Engineer: The target is a helix-turn-helix domain from Veillonella: MELIQQEYARPKFFMIKYNVSRTTLWRLLQNMKTRPKFKNSFRRTSPGVELINIADFDRFMVIRTAELERV

The starting binder is a nanobody: QVQLQESGGGLVQPGGSLRLSCAASGSISRFKAMGWYRQAPGKQREQVATIFRLGSTEYADSVKGRFTISRDNAKNTVYLQMNSLKPEDTAVYYCNAVELRSGGRLESSWGQGTQVTVSS

Here is the predicted structure of the unmutated complex.
Amino acid sequence: MELIQQEYARPKFFMIKYNVSRTTLWRLLQNMKTRPKFKNSFRRTSPGVELINIADFDRFMVIRTAELERV
Amino acid sequence: QVQLQESGGGLVQPGGSLRLSCAASGSISRFKAMGWYRQAPGKQREQVATIFRLGSTEYADSVKGRFTISRDNAKNTVYLQMNSLKPEDTAVYYCNAVELRSGGRLESSWGQGTQVTVSS
């Protein structure tokens, strides 16, 4: 186990973790950005380079998945 | 597949309290998250509270400060303590558990729901 947990990751990390395409990830990130809870979840390091808070994206995925499922 | 059983719902007056329990048929320590969702008649299901594997919690704005989610991994149970209940909290409350499966798929399990009614 690492001594320090990484806080942010590049889009490719989430594509691999959740097995989604770049297009699908882009759609997920656009939805995530519409949510006030996640307004501070993104860090832009340069034009065209955006990092996403790992814990926040994981939380977003859990909540979004549950919102879309039918009981 | 894990089975989830809610209990603790009922009829209560405004300002009252209830404690919901959700017992799982297996270990809950492996789930990415467990939580409570609610659905009132004619409304979409909404998140109430979620507890994540590492212990962080998240609440709907409408319940912050009034509701507390907690868990007991040894008993495979998640709780929702609901204080200062209002008529707007009237709904069926569902327990949910989420696992990240191999291949990246999120898989949910749901309980049957427990009715909470807040009325004078």

How does it sit?

Analyst: Every structure and effect on binding here is a computed prediction, not a measurement. The nanobody lies mainly along one helix. Its A33, F52 and V98 gather around target V62, while its K32 forms a salt bridge with target D58. In CDR3, L106 rests against target Y18, M61 and T65. Framework residues Y37 and W110 cover target A66. Numbering is sequential along each chain, and residues are the binder's unless I call them the target's.

Engineer: Is E58R/Y59F/G103T/G104Y a stronger binder than the start?

Analyst: No, it is predicted to be weaker. In CDR2, E58 and Y59 originally graze target K37, and in CDR3, G103 hydrogen-bonds through its backbone to target N19, with G104 alongside. The mutant has no reliable pose. Arginine may be repelled by target K37 and R59, but no swap is isolated. The start remains the working design.

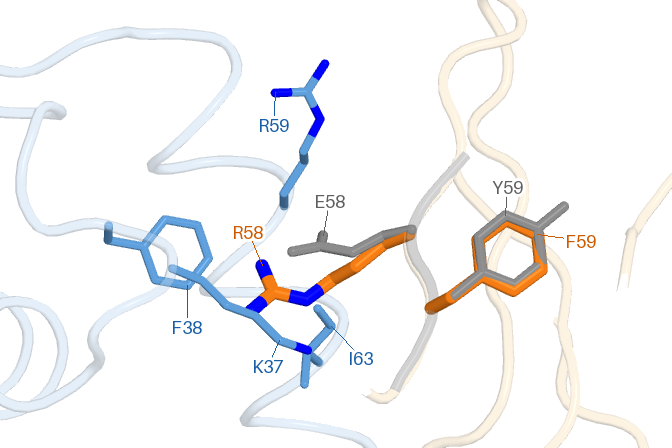
E58R/Y59F laid onto the earlier pose by target K37, F38, R59 and I63, with old side chains gray, new ones orange and target residues blue. The close-ups each come from a single predicted structure, whose polar contacts are dashed; only those that persist from model to model count as bonds in the text.

Engineer: Does A33G outperform the working design?

Analyst: Yes, in the prediction, so it carries forward. Removing this CDR1 methyl leaves only a light touch on target V62. V98 gains contact with target T65, though K32 loses its salt bridge. Glycine may let the surrounding residues settle better against the helix.

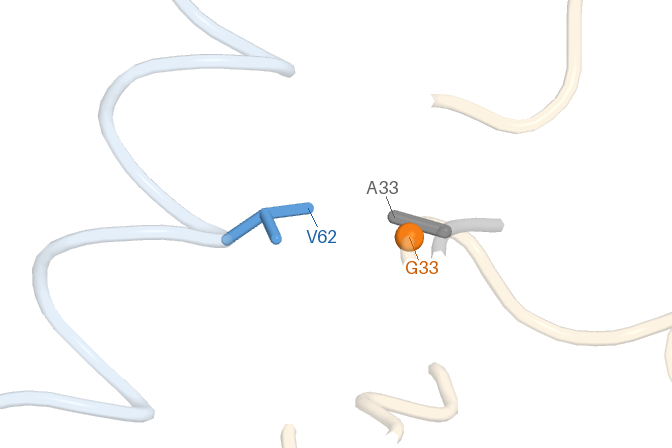
A33G beside target V62.

Engineer: Is G33D an improvement or a regression?

Analyst: A large predicted regression. Glycine only brushes target V62, and with aspartate the binder cannot be placed confidently. A carboxylate probably fits poorly so close to a hydrophobic side chain.

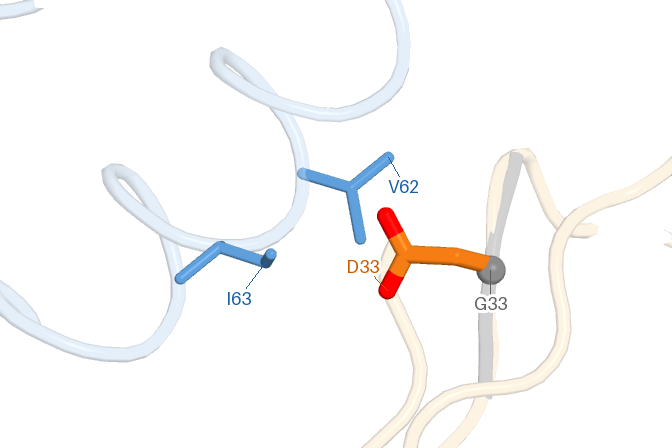
G33D laid onto the earlier pose by target V62 and I63.

Engineer: True or false: F52M weakens binding.

Analyst: False, predicted binding strengthens, and the swap stays. In CDR2, phenylalanine lies against target R59, V62 and I63, whereas methionine covers target D58, R59 and V62. K32 also recovers its salt bridge. A flexible chain may follow this surface better than a ring.

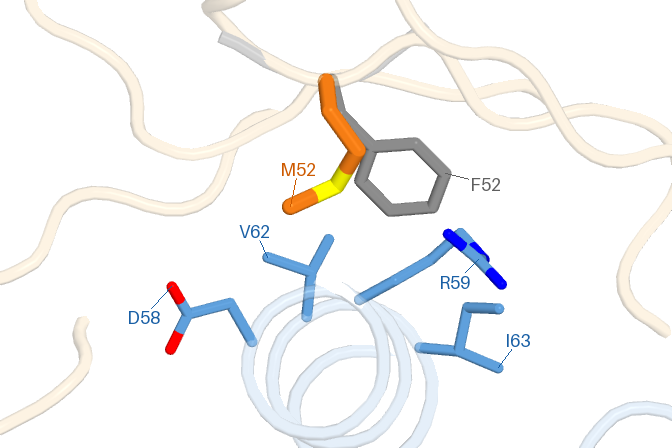
F52M with target D58, R59, V62 and I63.

Engineer: Would moving to K32T/G103R/L106E/S108R improve our hit?

Analyst: No, a major setback is predicted, with no dependable pose. The mutant removes the lysine paired with target D58, puts arginines near target N19 and E69, and replaces the leucine on target Y18, M61 and T65 with glutamate. Charge on that largely nonpolar patch is a plausible cause, though any of the swaps could contribute.

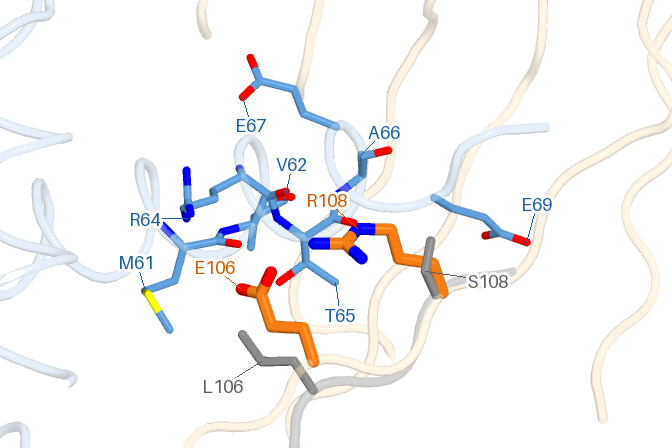
L106E/S108R laid onto the earlier pose by target M61, V62, R64, T65, A66, E67 and E69.

Engineer: Is K32Y a stronger binder than the working design?

Analyst: No, it is modelled as equivalent, so lysine stays. Lysine pairs with target D58 but sits near the positive target K17. Tyrosine hydrogen-bonds to target K17, Y18 and D58 and still touches target V62. The new bonds and relieved repulsion may offset the lost salt bridge.

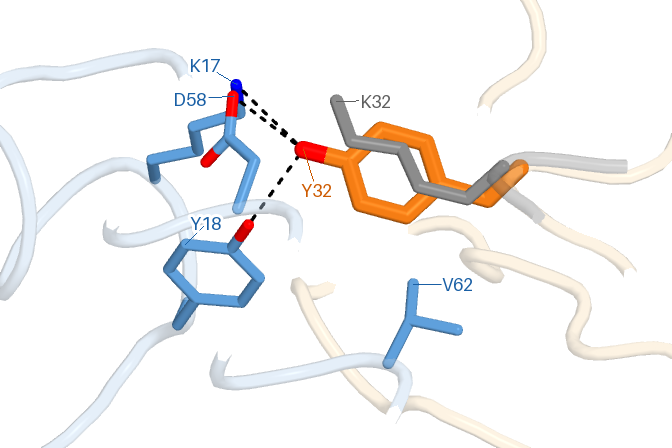
K32Y with target K17, Y18, D58 and V62.

Engineer: Does T50S/L106I outperform the working design?

Analyst: No, it is predicted to underperform badly, and its placement is uncertain. Beforehand, T50 in CDR2 touches target I63, and L106 sits on its patch. Serine drops a methyl and isoleucine branches closer to the backbone, so either could spoil a close fit.

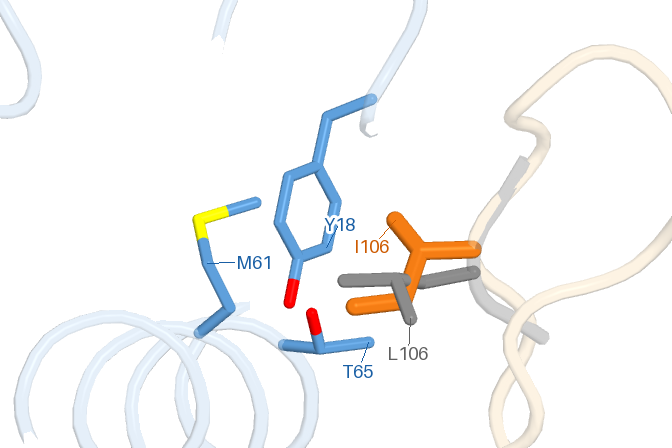
L106I with target Y18, M61 and T65.

Engineer: For binding, is E58D/L100Q an improvement or a regression?

Analyst: A predicted improvement, and both swaps are kept. Binder E58 has a salt bridge with target R59, while the shorter aspartate pairs with both target K37 and R59. In CDR3, position 100 trades packing against target Y18 for a hydrogen bond to the backbone of target K17, and K32 picks up target Y18. Either swap could supply the gain.

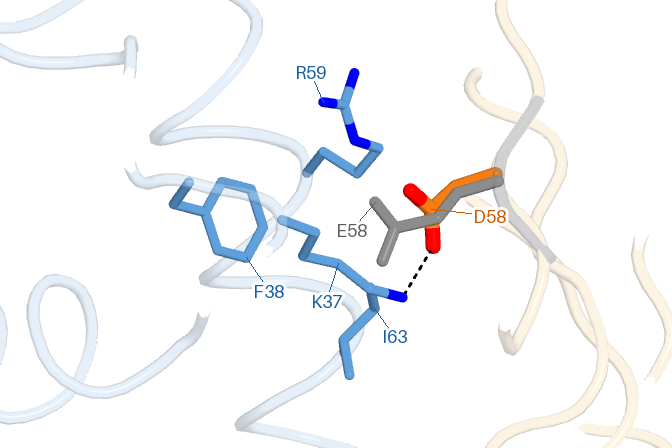
E58D with target K37, F38, R59 and I63.

Engineer: True or false: T50D/L106F makes a weaker binder.

Analyst: True, far weaker by prediction. Position 50 goes from grazing target V62 and I63 to a salt bridge with target R59, and phenylalanine keeps leucine's partners. Those contacts don't explain the drop, although K32 loses its hold on target Y18 and its packing against target D58, which suggests a disturbed fit.

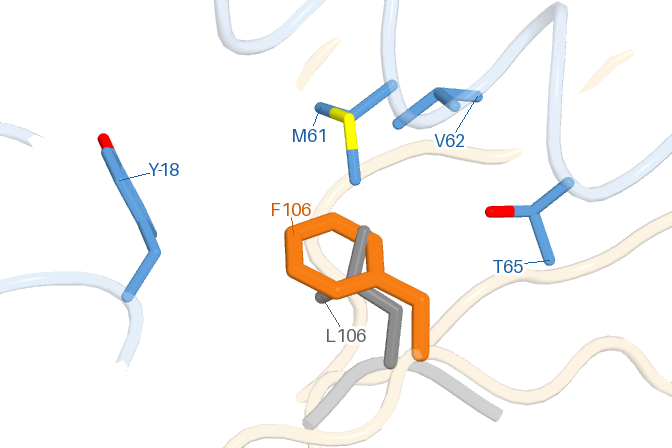
L106F with target Y18, M61, V62 and T65.

Engineer: Would adopting M52Y improve our hit?

Analyst: No, it is a computed setback. Tyrosine retains target R59 and V62 but gives up target D58, and K32 loses contacts too. As with phenylalanine, a rigid ring seems less suited here than methionine.

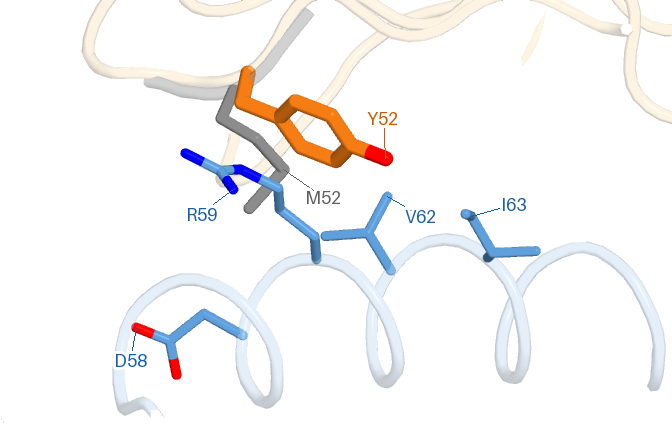
M52Y with target D58, R59, V62 and I63.

Engineer: Is G103T alone a stronger binder?

Analyst: No, it is predicted to be equivalent and is not kept. Both residues bond to target N19 through their backbone, which probably makes the added side chain unimportant.

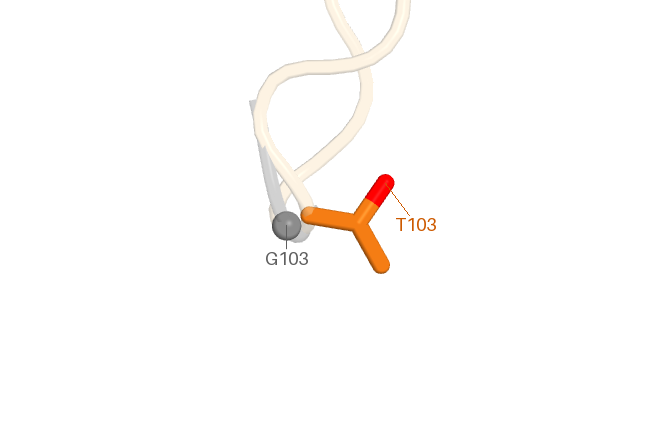
G103T, with no target residue close enough to draw.

Engineer: Does S108A outperform the working design?

Analyst: No, they are expected to perform alike, so serine stays. Alanine loses this CDR3 hydrogen bond to target E69 and only skims the surface, suggesting that the bond adds little.

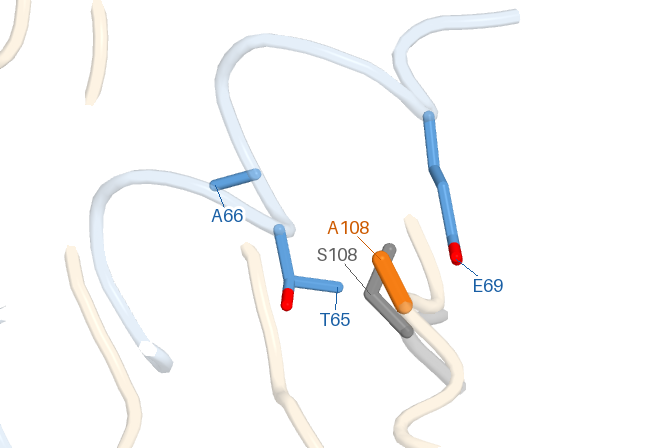
S108A with target T65, A66 and E69.

Engineer: Is S56Q/S108A an improvement or a regression?

Analyst: Neither, its predicted binding is on par, and the working design stands. Position 56 in CDR2 shifts from brushing target R59 to brushing target A55. Alanine rests against target E69 in place of serine's hydrogen bond. Both look like minor exchanges.

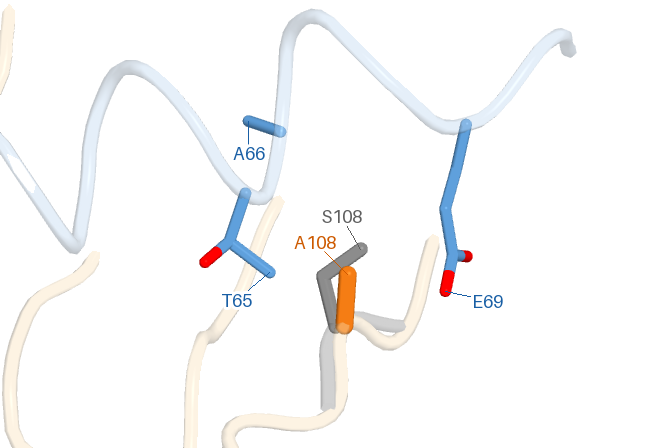
S108A in the double mutant, with target T65, A66 and E69.

Engineer: True or false: M52L/L54E/L106P/S108G weakens binding.

Analyst: True, predicted binding falls sharply. Leucine at 52 misses target D58, glycine loses the bond to target E69, and framework R45 loses its bonds to the target backbone. Position 54 has no stable contact either way. Proline keeps the partners of L106 but may strain CDR3. The blame cannot be divided.

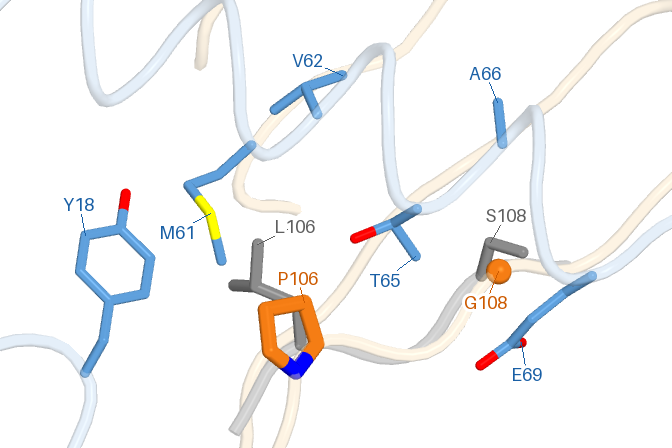
L106P/S108G with target Y18, M61, V62, T65, A66 and E69.

Engineer: Would switching to L54D/S56Q/G103T/E107R improve our hit?

Analyst: Yes, it is a predicted improvement and becomes the working design. Q56 hydrogen-bonds to and lies against target R59, which serine only grazes. T103 keeps the backbone bond to target N19, and R105 now engages that residue too. Neither D54 nor R107 makes a lasting contact, though replacing E107 removes a negative charge near target E69. S56Q and G103T bring no gain in the earlier mutants, so the benefit may come from the other swaps or the combination.

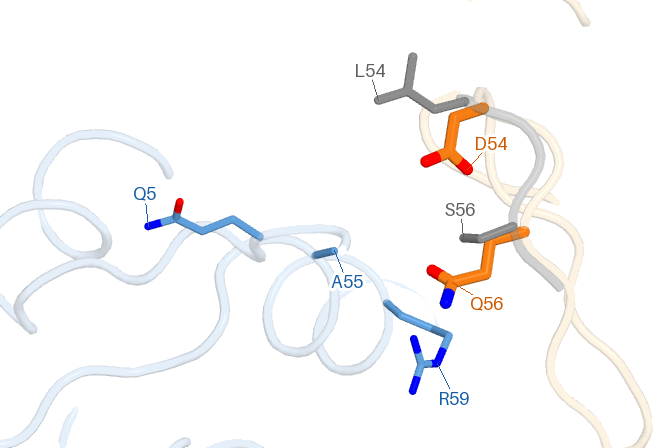
S56Q/L54D with target Q5, A55 and R59.

Engineer: Is G33H a stronger binder than the working design?

Analyst: No, it is predicted to be much weaker, with no trustworthy pose. Glycine just touches target V62, and there is probably no room for a ring. That fits alanine and aspartate also faring worse than glycine.

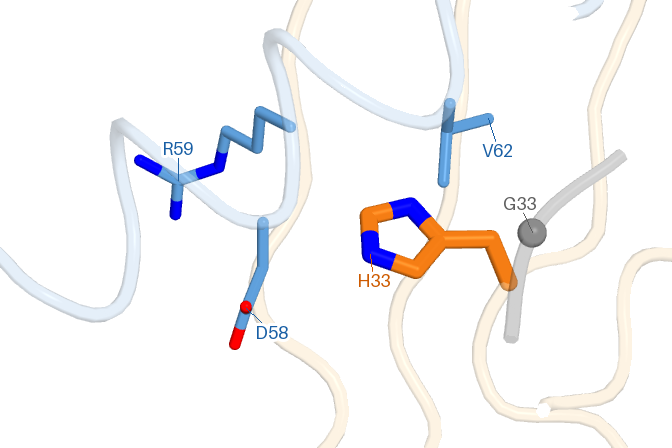
G33H with target D58, R59 and V62.

Engineer: Which design is best overall?

Analyst: The one carrying A33G/F52M/L54D/S56Q/E58D/L100Q/G103T/E107R. It is predicted to bind far better than the start, with a confidently modelled interface: QVQLQESGGGLVQPGGSLRLSCAASGSISRFKGMGWYRQAPGKQREQVATIMRDGQTDYADSVKGRFTISRDNAKNTVYLQMNSLKPEDTAVYYCNAVEQRSTGRLRSSWGQGTQVTVSS

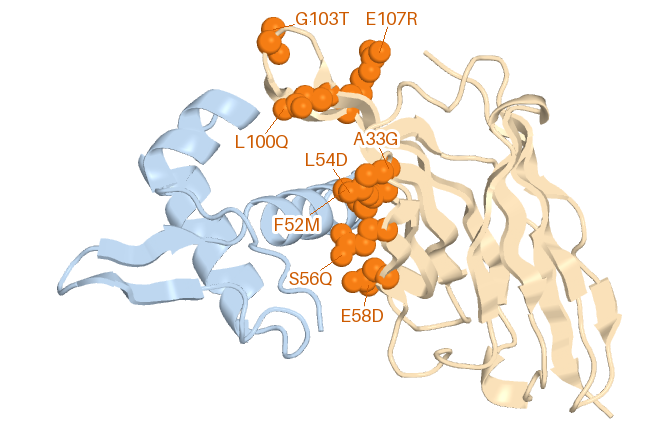
The final complex, with the target pale blue, the binder pale orange and side chains that differ from the start as orange spheres.

Engineer: What does this target want from a binder?

Analyst: The predictions favor a close fit around target V62, with glycine at 33 and flexible methionine at 52. They favor leucine at 106 against target Y18, M61 and T65: every mutant replacing it fares far worse, though each also carries other swaps. Y37 and W110 supply aromatic cover for target A66, but neither is varied.

Around that core, the favored design is polar. Aspartate at 58 pairs with target K37 and R59, glutamines at 56 and 100 bond to target R59 and the backbone of target K17, and CDR3 holds target N19. Position 32 accepts lysine or tyrosine, 103 glycine or threonine, and 108 serine or alanine.

The predictions argue against bulk or charge at 33, aromatic rings at 52 and, less certainly, replacing T50 or L106, even with similar residues.